Fitting an antibody to the helices and loops of SdhE

How do you bind a surface that is oily and charged at once? That is the problem posed by our site on SdhE, an FAD assembly factor from Gammaproteobacteria. Methionine, leucine and proline sit among acids, amides and arginine, spread over helices and the loops beside them. Covering the nonpolar parts can pay, but any polar group that loses its water needs a new partner. Every effect we discuss comes from computed structures assessed at the interface, and nothing is measured.

The target: MSELSKLRWRCRRGAKELDVMFERYLEKGYAQSSEADRQAFDKLLEIQDPKLLRYMLSQEAPDSQELLDIVSKIQSIPPN

The starting antibody Fv: VH: EVQLVESGGGLVQPGGSLRLSCAASGFSLGSHQMHWVRQAPGKGLEWVASIFTNIDFKSYADSVKGRFTISADTSKNTAYLQMNSLRAEDTAVYYCARNINFRFSYWGQGTLVTVSS VL: DIQMTQSPSSLSASVGDRVTITCRASQSINNFLAWYQQKPGKAPKLLIYSASNLQSGVPSRFSGSRSGTDFTLTISSLQPEDFATYYCQQRLNVPATFGQGTKVEIK

A model of the two together, with the target as the first chain:
Amino acid sequence: MSELSKLRWRCRRGAKELDVMFERYLEKGYAQSSEADRQAFDKLLEIQDPKLLRYMLSQEAPDSQELLDIVSKIQSIPPN
Amino acid sequence: EVQLVESGGGLVQPGGSLRLSCAASGFSLGSHQMHWVRQAPGKGLEWVASIFTNIDFKSYADSVKGRFTISADTSKNTAYLQMNSLRAEDTAVYYCARNINFRFSYWGQGTLVTVSS
Amino acid sequence: DIQMTQSPSSLSASVGDRVTITCRASQSINNFLAWYQQKPGKAPKLLIYSASNLQSGVPSRFSGSRSGTDFTLTISSLQPEDFATYYCQQRLNVPATFGQGTKVEIK
């Protein structure tokens, strides 16, 4: 299984909003992301879905600058 | 240059309806979160509603839930606030604001809504 | 909801004065606080974000600080264009509540 396939599997959360936003990031933004952003994304994916959803929908601010930066980057990716 | 221009304010009777518009230029609504904030005459600022147009996610203050609907038309680069069942307490200047990194960096100049018999 | 309490409600000051405005959150909001300036008939203007970061284009006489749940906006030497109403806003959670405002007037 490729590294990208493993990453896609980690991104499938079962919540529609999360799945859509993460798939857009993988498709349009991940390849161009810095190593710092990729490491922050790895940490973001370890957050449990209820809190992760609040972050990704801007219902709660992330609790570190590193997480705030990667959340903001993913949120900025336009729909197809 | 980023600009936000509100329109659609006016005088309306209690129980009436109005639709406010927020026309954006200098950026695409499709990649940003838009908010409505209001200010009653002589009073402070109150957050009203937001839309994350990217995924069509909407949030409302308790004071307006069930009466107001926020929406966006990305082809017109315009956000809307549909206000129904208006009350005297809804009298305010309504601003739209663009959220960037959890802060309101850009604001329109506002449109006045007056709810009076 | 997180309540934001500003003090004072108003103050009178002269050009050149050091002005301090405070805002207290009803619970911890970390550094997620913004300060806005509003002049009569105008929209609010962002001054400070994340408690202490100066927004681009804002004069360096404005500064922000945090001590626990207490936040301070300081104007080091008041200028004629600084007579306005100032609002804090928490940005931790929705709804993004504002303080009630502090009016700064000419003495």

H: marks the binder's heavy chain, L: marks its light chain, and residues without a prefix belong to the target. Numbering runs sequentially along each chain. We compare each variant with the incumbent, the best design so far.

We begin with two swaps in the second heavy-chain loop, CDR-H2: H:Ile55 to Leu and H:Phe57 to Trp. The predicted interaction with the target suffers. H:Ile55 lies against Glu17, Met21 and Leu57, and leucine trades Leu57 for Val20. Tryptophan keeps the phenylalanine's contacts with Leu57 and Gln59 and also reaches Glu17. Nearby, hydrogen bonds from H:Asn54 to Arg24 and from H:Ser59 to Gln59 disappear. The new shapes may disturb their polar neighbours, though we cannot say which swap is responsible.

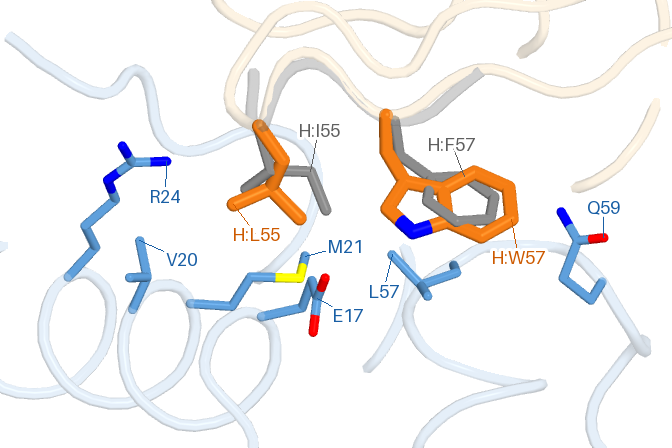
H:Ile55 to Leu and H:Phe57 to Trp, with old side chains in gray, new ones in orange, and target residues including Glu17, Met21, Leu57 and Gln59 in blue. The close-ups each come from a single predicted structure, whose polar contacts are dashed; the text goes by what most predictions agree on, which may be fewer bonds.

Carrying L:Asn93 to Asp, in CDR-L3, the binder is expected to attach less firmly. The asparagine only grazes Gln59 and Glu60, while aspartate forms a salt bridge with Arg54. That looks like a gain, so the contacts do not explain the result. Perhaps an acid is costly to strip of water so near Glu60.

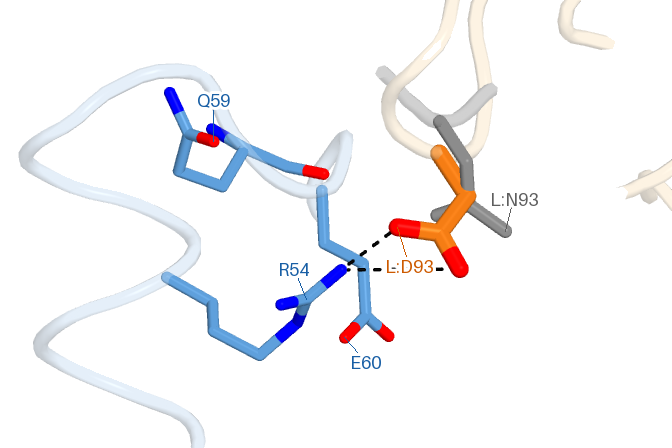
L:Asn93 to Asp, shown with Arg54, Gln59 and Glu60.

H:Phe57 to Tyr, back in CDR-H2, likely disfavors complex formation. Either ring rests on Leu57 and Gln59, and the added hydroxyl finds no hydrogen bond on the target, which may be the cost. L:Phe32 picks up Pro62 here, as in both earlier variants, so that contact alone evidently does not secure an improvement.

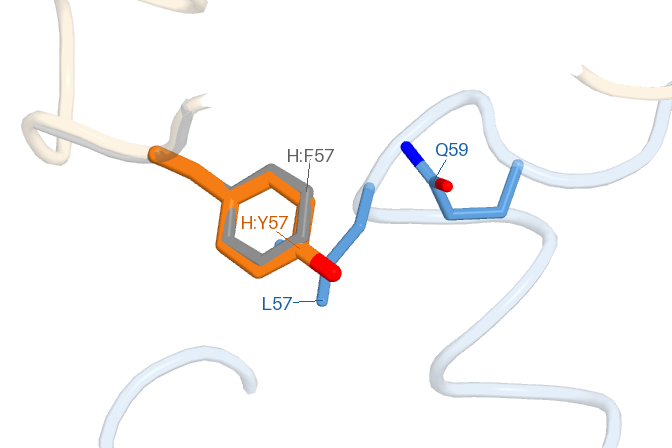
H:Phe57 to Tyr beside Leu57 and Gln59.

When H:Ser31 to Thr in CDR-H1 and H:Phe102 to Lys in CDR-H3 enter the incumbent together, predicted binding declines. The serine skims Gln75 and Ser76, whereas threonine meets Pro78. The phenylalanine spans Ser58, Ala61, Pro62 and Leu68, and lysine retains only Ala61. A flexible, charged chain seems a poor cover for this largely nonpolar patch, although the pairing leaves the blame uncertain.

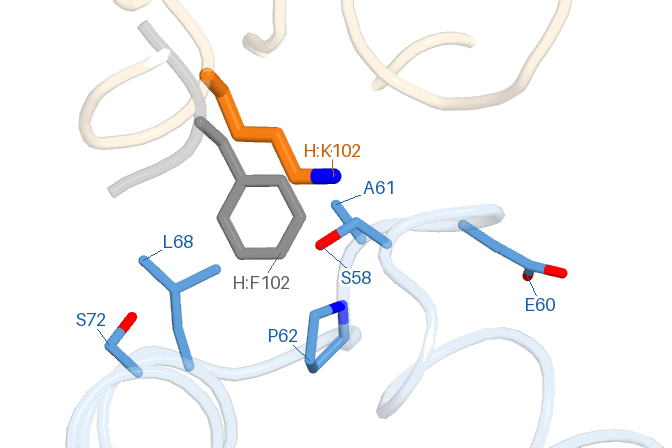
H:Phe102 to Lys, with Ser58, Ala61, Pro62 and Leu68 among the surrounding residues.

Introducing H:Asn101 to Lys, also in CDR-H3, is predicted to raise binding. Asparagine offers a hydrogen bond to Ser72. Lysine instead lies along Leu68 and Ser72 and forms a salt bridge with Asp69. It plausibly suits this helix because it has a hydrocarbon stem for the leucine and a positive tip for the acid. H:Ser31 also gains a hydrogen bond to the Ser76 backbone, and L:Phe32 touches Pro62. This variant becomes the incumbent.

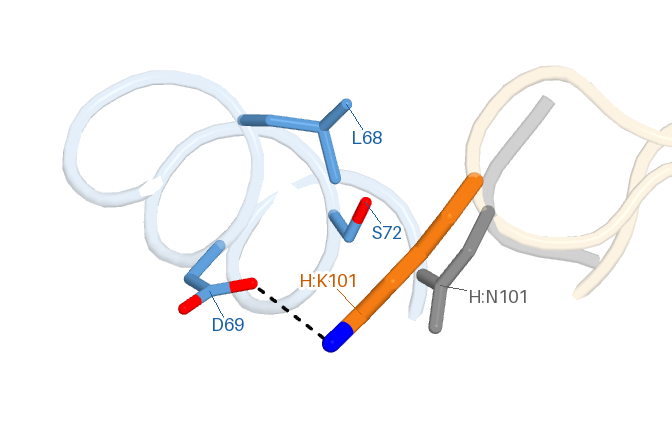
H:Asn101 to Lys alongside Leu68, Asp69 and Ser72.

For H:Phe52 to Pro with H:Asn54 to Glu, both in CDR-H2, the predicted binding outlook is strongly negative. In the incumbent, the phenylalanine covers Met21 and Gln75, while the asparagine touches Pro79 and hydrogen-bonds to Arg24 and the backbone of Gln75 and Ile77. The variant cannot be placed reliably on the target, so we have no new contacts to read. Proline may distort the loop, or glutamate may sit badly near backbone carbonyls.

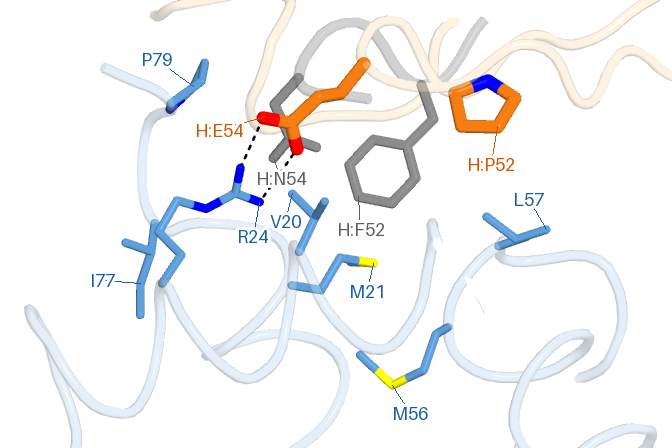
H:Phe52 to Pro and H:Asn54 to Glu, with target residues including Met21, Arg24, Ile77 and Pro79.

Now take H:Ile55 to Leu with H:Lys101 to Tyr. The modelled interaction suffers badly. Leucine again exchanges Leu57 for Val20. Tyrosine still reaches Leu68 and Ser72, but cannot supply the salt bridge to Asp69. The hydrogen bonds from H:Ser31 to Ser76 and from the H:Asn54 backbone to Arg24 go too. Losing the charge pair is a tempting explanation, but this leucine has now appeared in two setbacks and may share the cost.

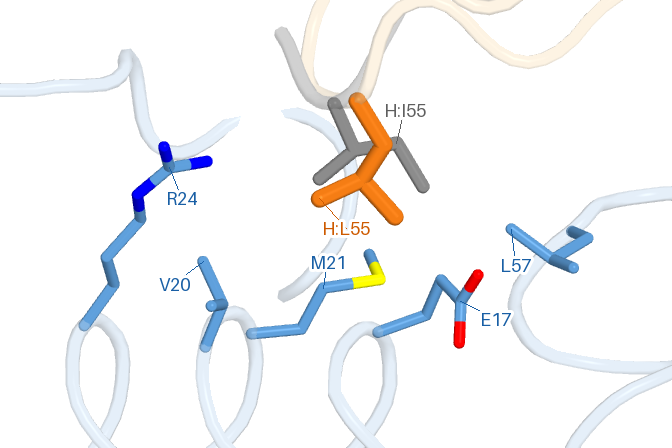
H:Ile55 to Leu among Glu17, Val20, Met21, Arg24 and Leu57.

With H:Phe52 to Tyr, the binder is predicted to hold the target less firmly. The ring keeps Met21 and Gln75 and adds a hydrogen bond to the Gln75 backbone, while L:Phe32 loses Pro62. The local contacts give no clear reason for the decline. Possibly the new bond does not repay the cost of fitting a hydroxyl into this space.

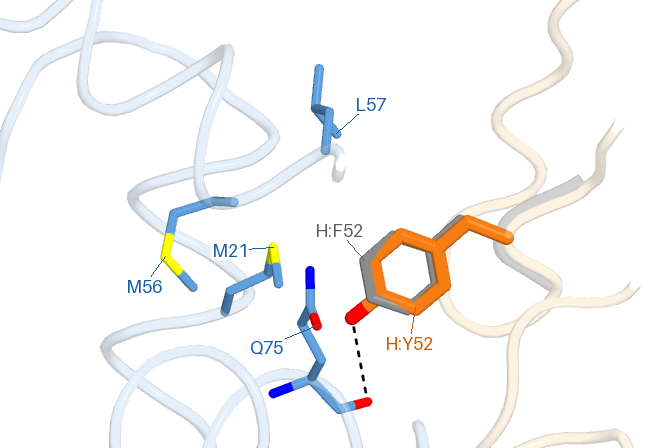
H:Phe52 to Tyr near Met21, Met56, Leu57 and Gln75.

H:Phe57 to Met likely disfavors complex formation, and by a wide margin. The ring against Leu57 and Gln59 gives way to a flexible chain, and no trustworthy bound arrangement emerges. Methionine is hydrophobic too, so I infer that this position needs more than an oily side chain, perhaps a flat, rigid face.

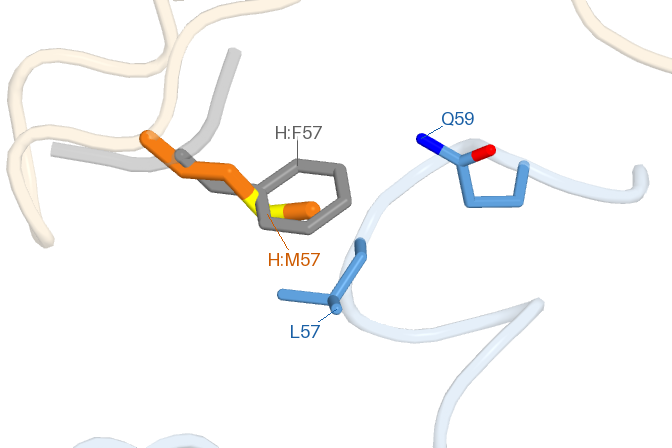
H:Phe57 to Met, drawn with Leu57 and Gln59.

When H:Asn54 to Leu goes into the incumbent, computed binding holds roughly steady. The hydrogen bonds to Arg24, Gln75 and Ile77 vanish, along with the Pro79 contact, and leucine simply leans on Arg24. Why so little change? Those bonds may do little more than replace bonds to water, so that nonpolar contact serves about as well. The incumbent keeps its asparagine.

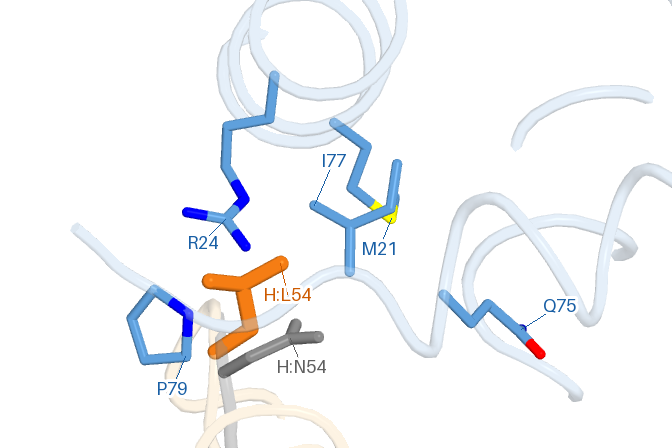
H:Asn54 to Leu, shown with Arg24, Gln75, Ile77 and Pro79.

Introducing H:Phe57 to Ile is expected to lower binding sharply. As with methionine, the ring that meets Leu57 and Gln59 is gone and the model gives no dependable complex. A branched aliphatic chain apparently cannot stand in for it either. Tyrosine, which keeps the ring, costs less, and that supports an argument from shape.

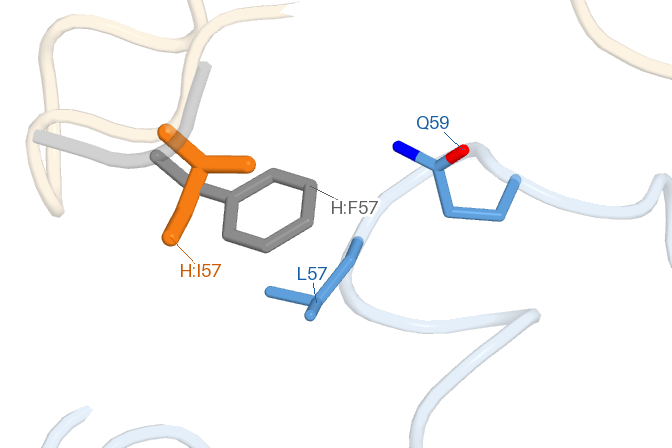
H:Phe57 to Ile next to Leu57 and Gln59.

For H:Phe102 to Ser, the outlook for predicted binding is very poor. In the incumbent this ring reaches Ser58, Glu60, Ala61, Pro62 and Leu68, whereas serine only brushes Ala61 and Leu68. H:Lys101 gains some contact with Asp69, which does not compensate. This time the swap stands alone, and it agrees with the earlier lysine variant: the patch seems to need a broad nonpolar cover.

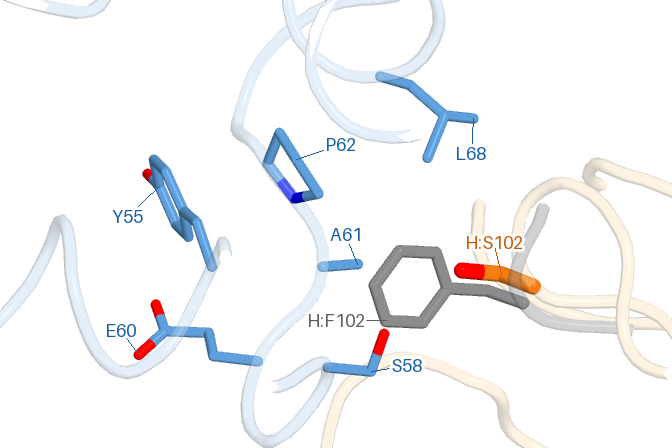
H:Phe102 to Ser, with Ser58, Glu60, Ala61, Pro62 and Leu68 among the residues drawn.

With L:Phe32 to Tyr, in CDR-L1, the predicted interaction benefits. Phenylalanine contacts Ala61, Pro62 and Leu68. Tyrosine keeps Ala61, lets go of Leu68 and hydrogen-bonds to the Pro62 backbone, while H:Ser31 loses its bond to Ser76. The backbone carbonyl presumably offers a well-placed acceptor for the hydroxyl. Recall that tyrosine at H:52 also finds a backbone partner yet fares worse, so the surroundings of a bond seem to matter. We carry L:Tyr32 forward alongside H:Lys101.

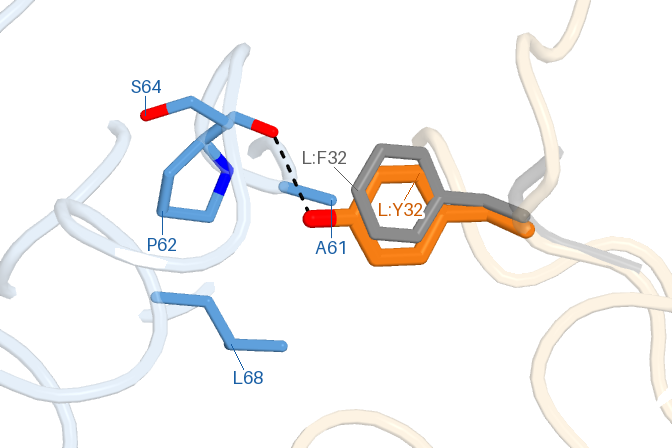
L:Phe32 to Tyr beside Ala61, Pro62, Ser64 and Leu68.

Carrying H:Phe52 to Leu and L:Asn93 to Leu, the binder is expected to attach more firmly. H:Leu52 keeps Gln75 but gives up Met21. L:Leu93 settles against Glu60, which the asparagine hardly reaches, perhaps using the hydrocarbon part of the glutamate. H:Ser31 regains its bond to Ser76, and H:Asn54 draws against Gln75. Meanwhile H:Gln33 loses a hydrogen bond to Gln75, H:Ile55 leaves Leu57, and H:Phe102 leaves Glu60. This mixed exchange does not clearly explain the gain, and neither swap can claim it alone. Both pass into the new incumbent.

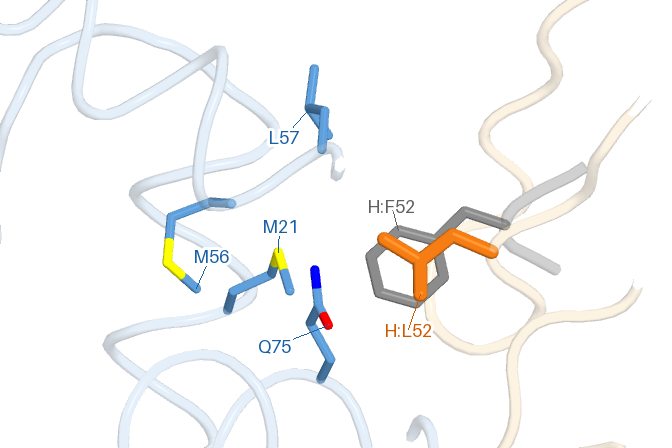
H:Phe52 to Leu, shown with Met21, Met56, Leu57 and Gln75.

L:Leu92 to Lys, in CDR-L3, likely leaves complex formation about where it is. The main-chain hydrogen bond with Ala61 survives. Lysine adds another bond to the Ala61 backbone and salt bridges to Glu60 and Asp63, while H:Asn54 loses its side contact with Gln75. These charges may already be well served by water, leaving little to gain from pairing them. The incumbent stands.

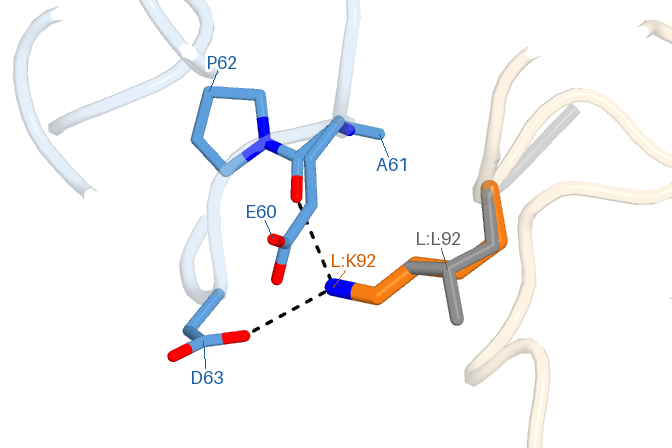
L:Leu92 to Lys near Glu60, Ala61, Pro62 and Asp63.

Our best design therefore combines H:Asn101 to Lys, L:Phe32 to Tyr, H:Phe52 to Leu and L:Asn93 to Leu. It is predicted to bind far better than the starting antibody, with a confidently modelled interface.

Its sequence: VH: EVQLVESGGGLVQPGGSLRLSCAASGFSLGSHQMHWVRQAPGKGLEWVASILTNIDFKSYADSVKGRFTISADTSKNTAYLQMNSLRAEDTAVYYCARNIKFRFSYWGQGTLVTVSS VL: DIQMTQSPSSLSASVGDRVTITCRASQSINNYLAWYQQKPGKAPKLLIYSASNLQSGVPSRFSGSRSGTDFTLTISSLQPEDFATYYCQQRLLVPATFGQGTKVEIK

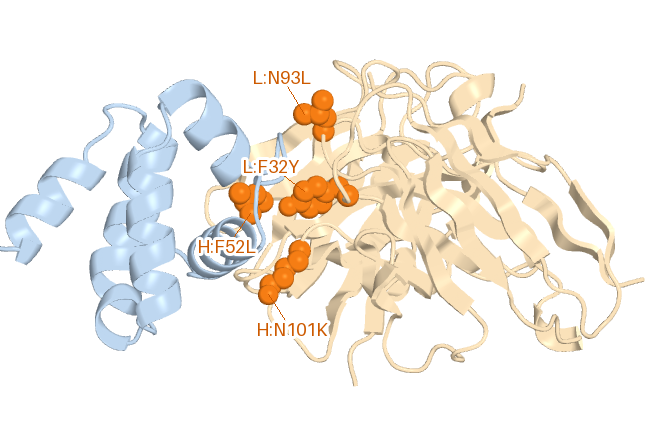
The whole final complex, with the target in pale blue, the binder in pale orange, and side chains that differ from the start as orange spheres.

So what does this target want? The predictions favor phenylalanine at H:57, against Leu57 and Gln59, and at H:102, over Ala61, Pro62 and Leu68. They favor a long, positive side chain at H:101 to reach Asp69, and tyrosine at L:32 to meet the Pro62 backbone. Leucines at H:52 and L:93 are favored as a pair. Around these, the best model retains H:Ile55 against Glu17 and Met21, hydrogen bonds from H:Gln33 to Ser58 and H:Ser59 to Gln59, and main-chain bonds from L:92 to Ala61 and L:94 to Gln59. H:54 accepts asparagine or leucine, and L:92 leucine or lysine.

The predictions argue against giving up the ring at H:57 or H:102, adding a hydroxyl to the ring at H:52 or H:57, and placing aspartate at L:93. Above all, they favor keeping the nonpolar patches covered and judging each new hydrogen bond or salt bridge by its setting, since an added one can help, hurt or change almost nothing.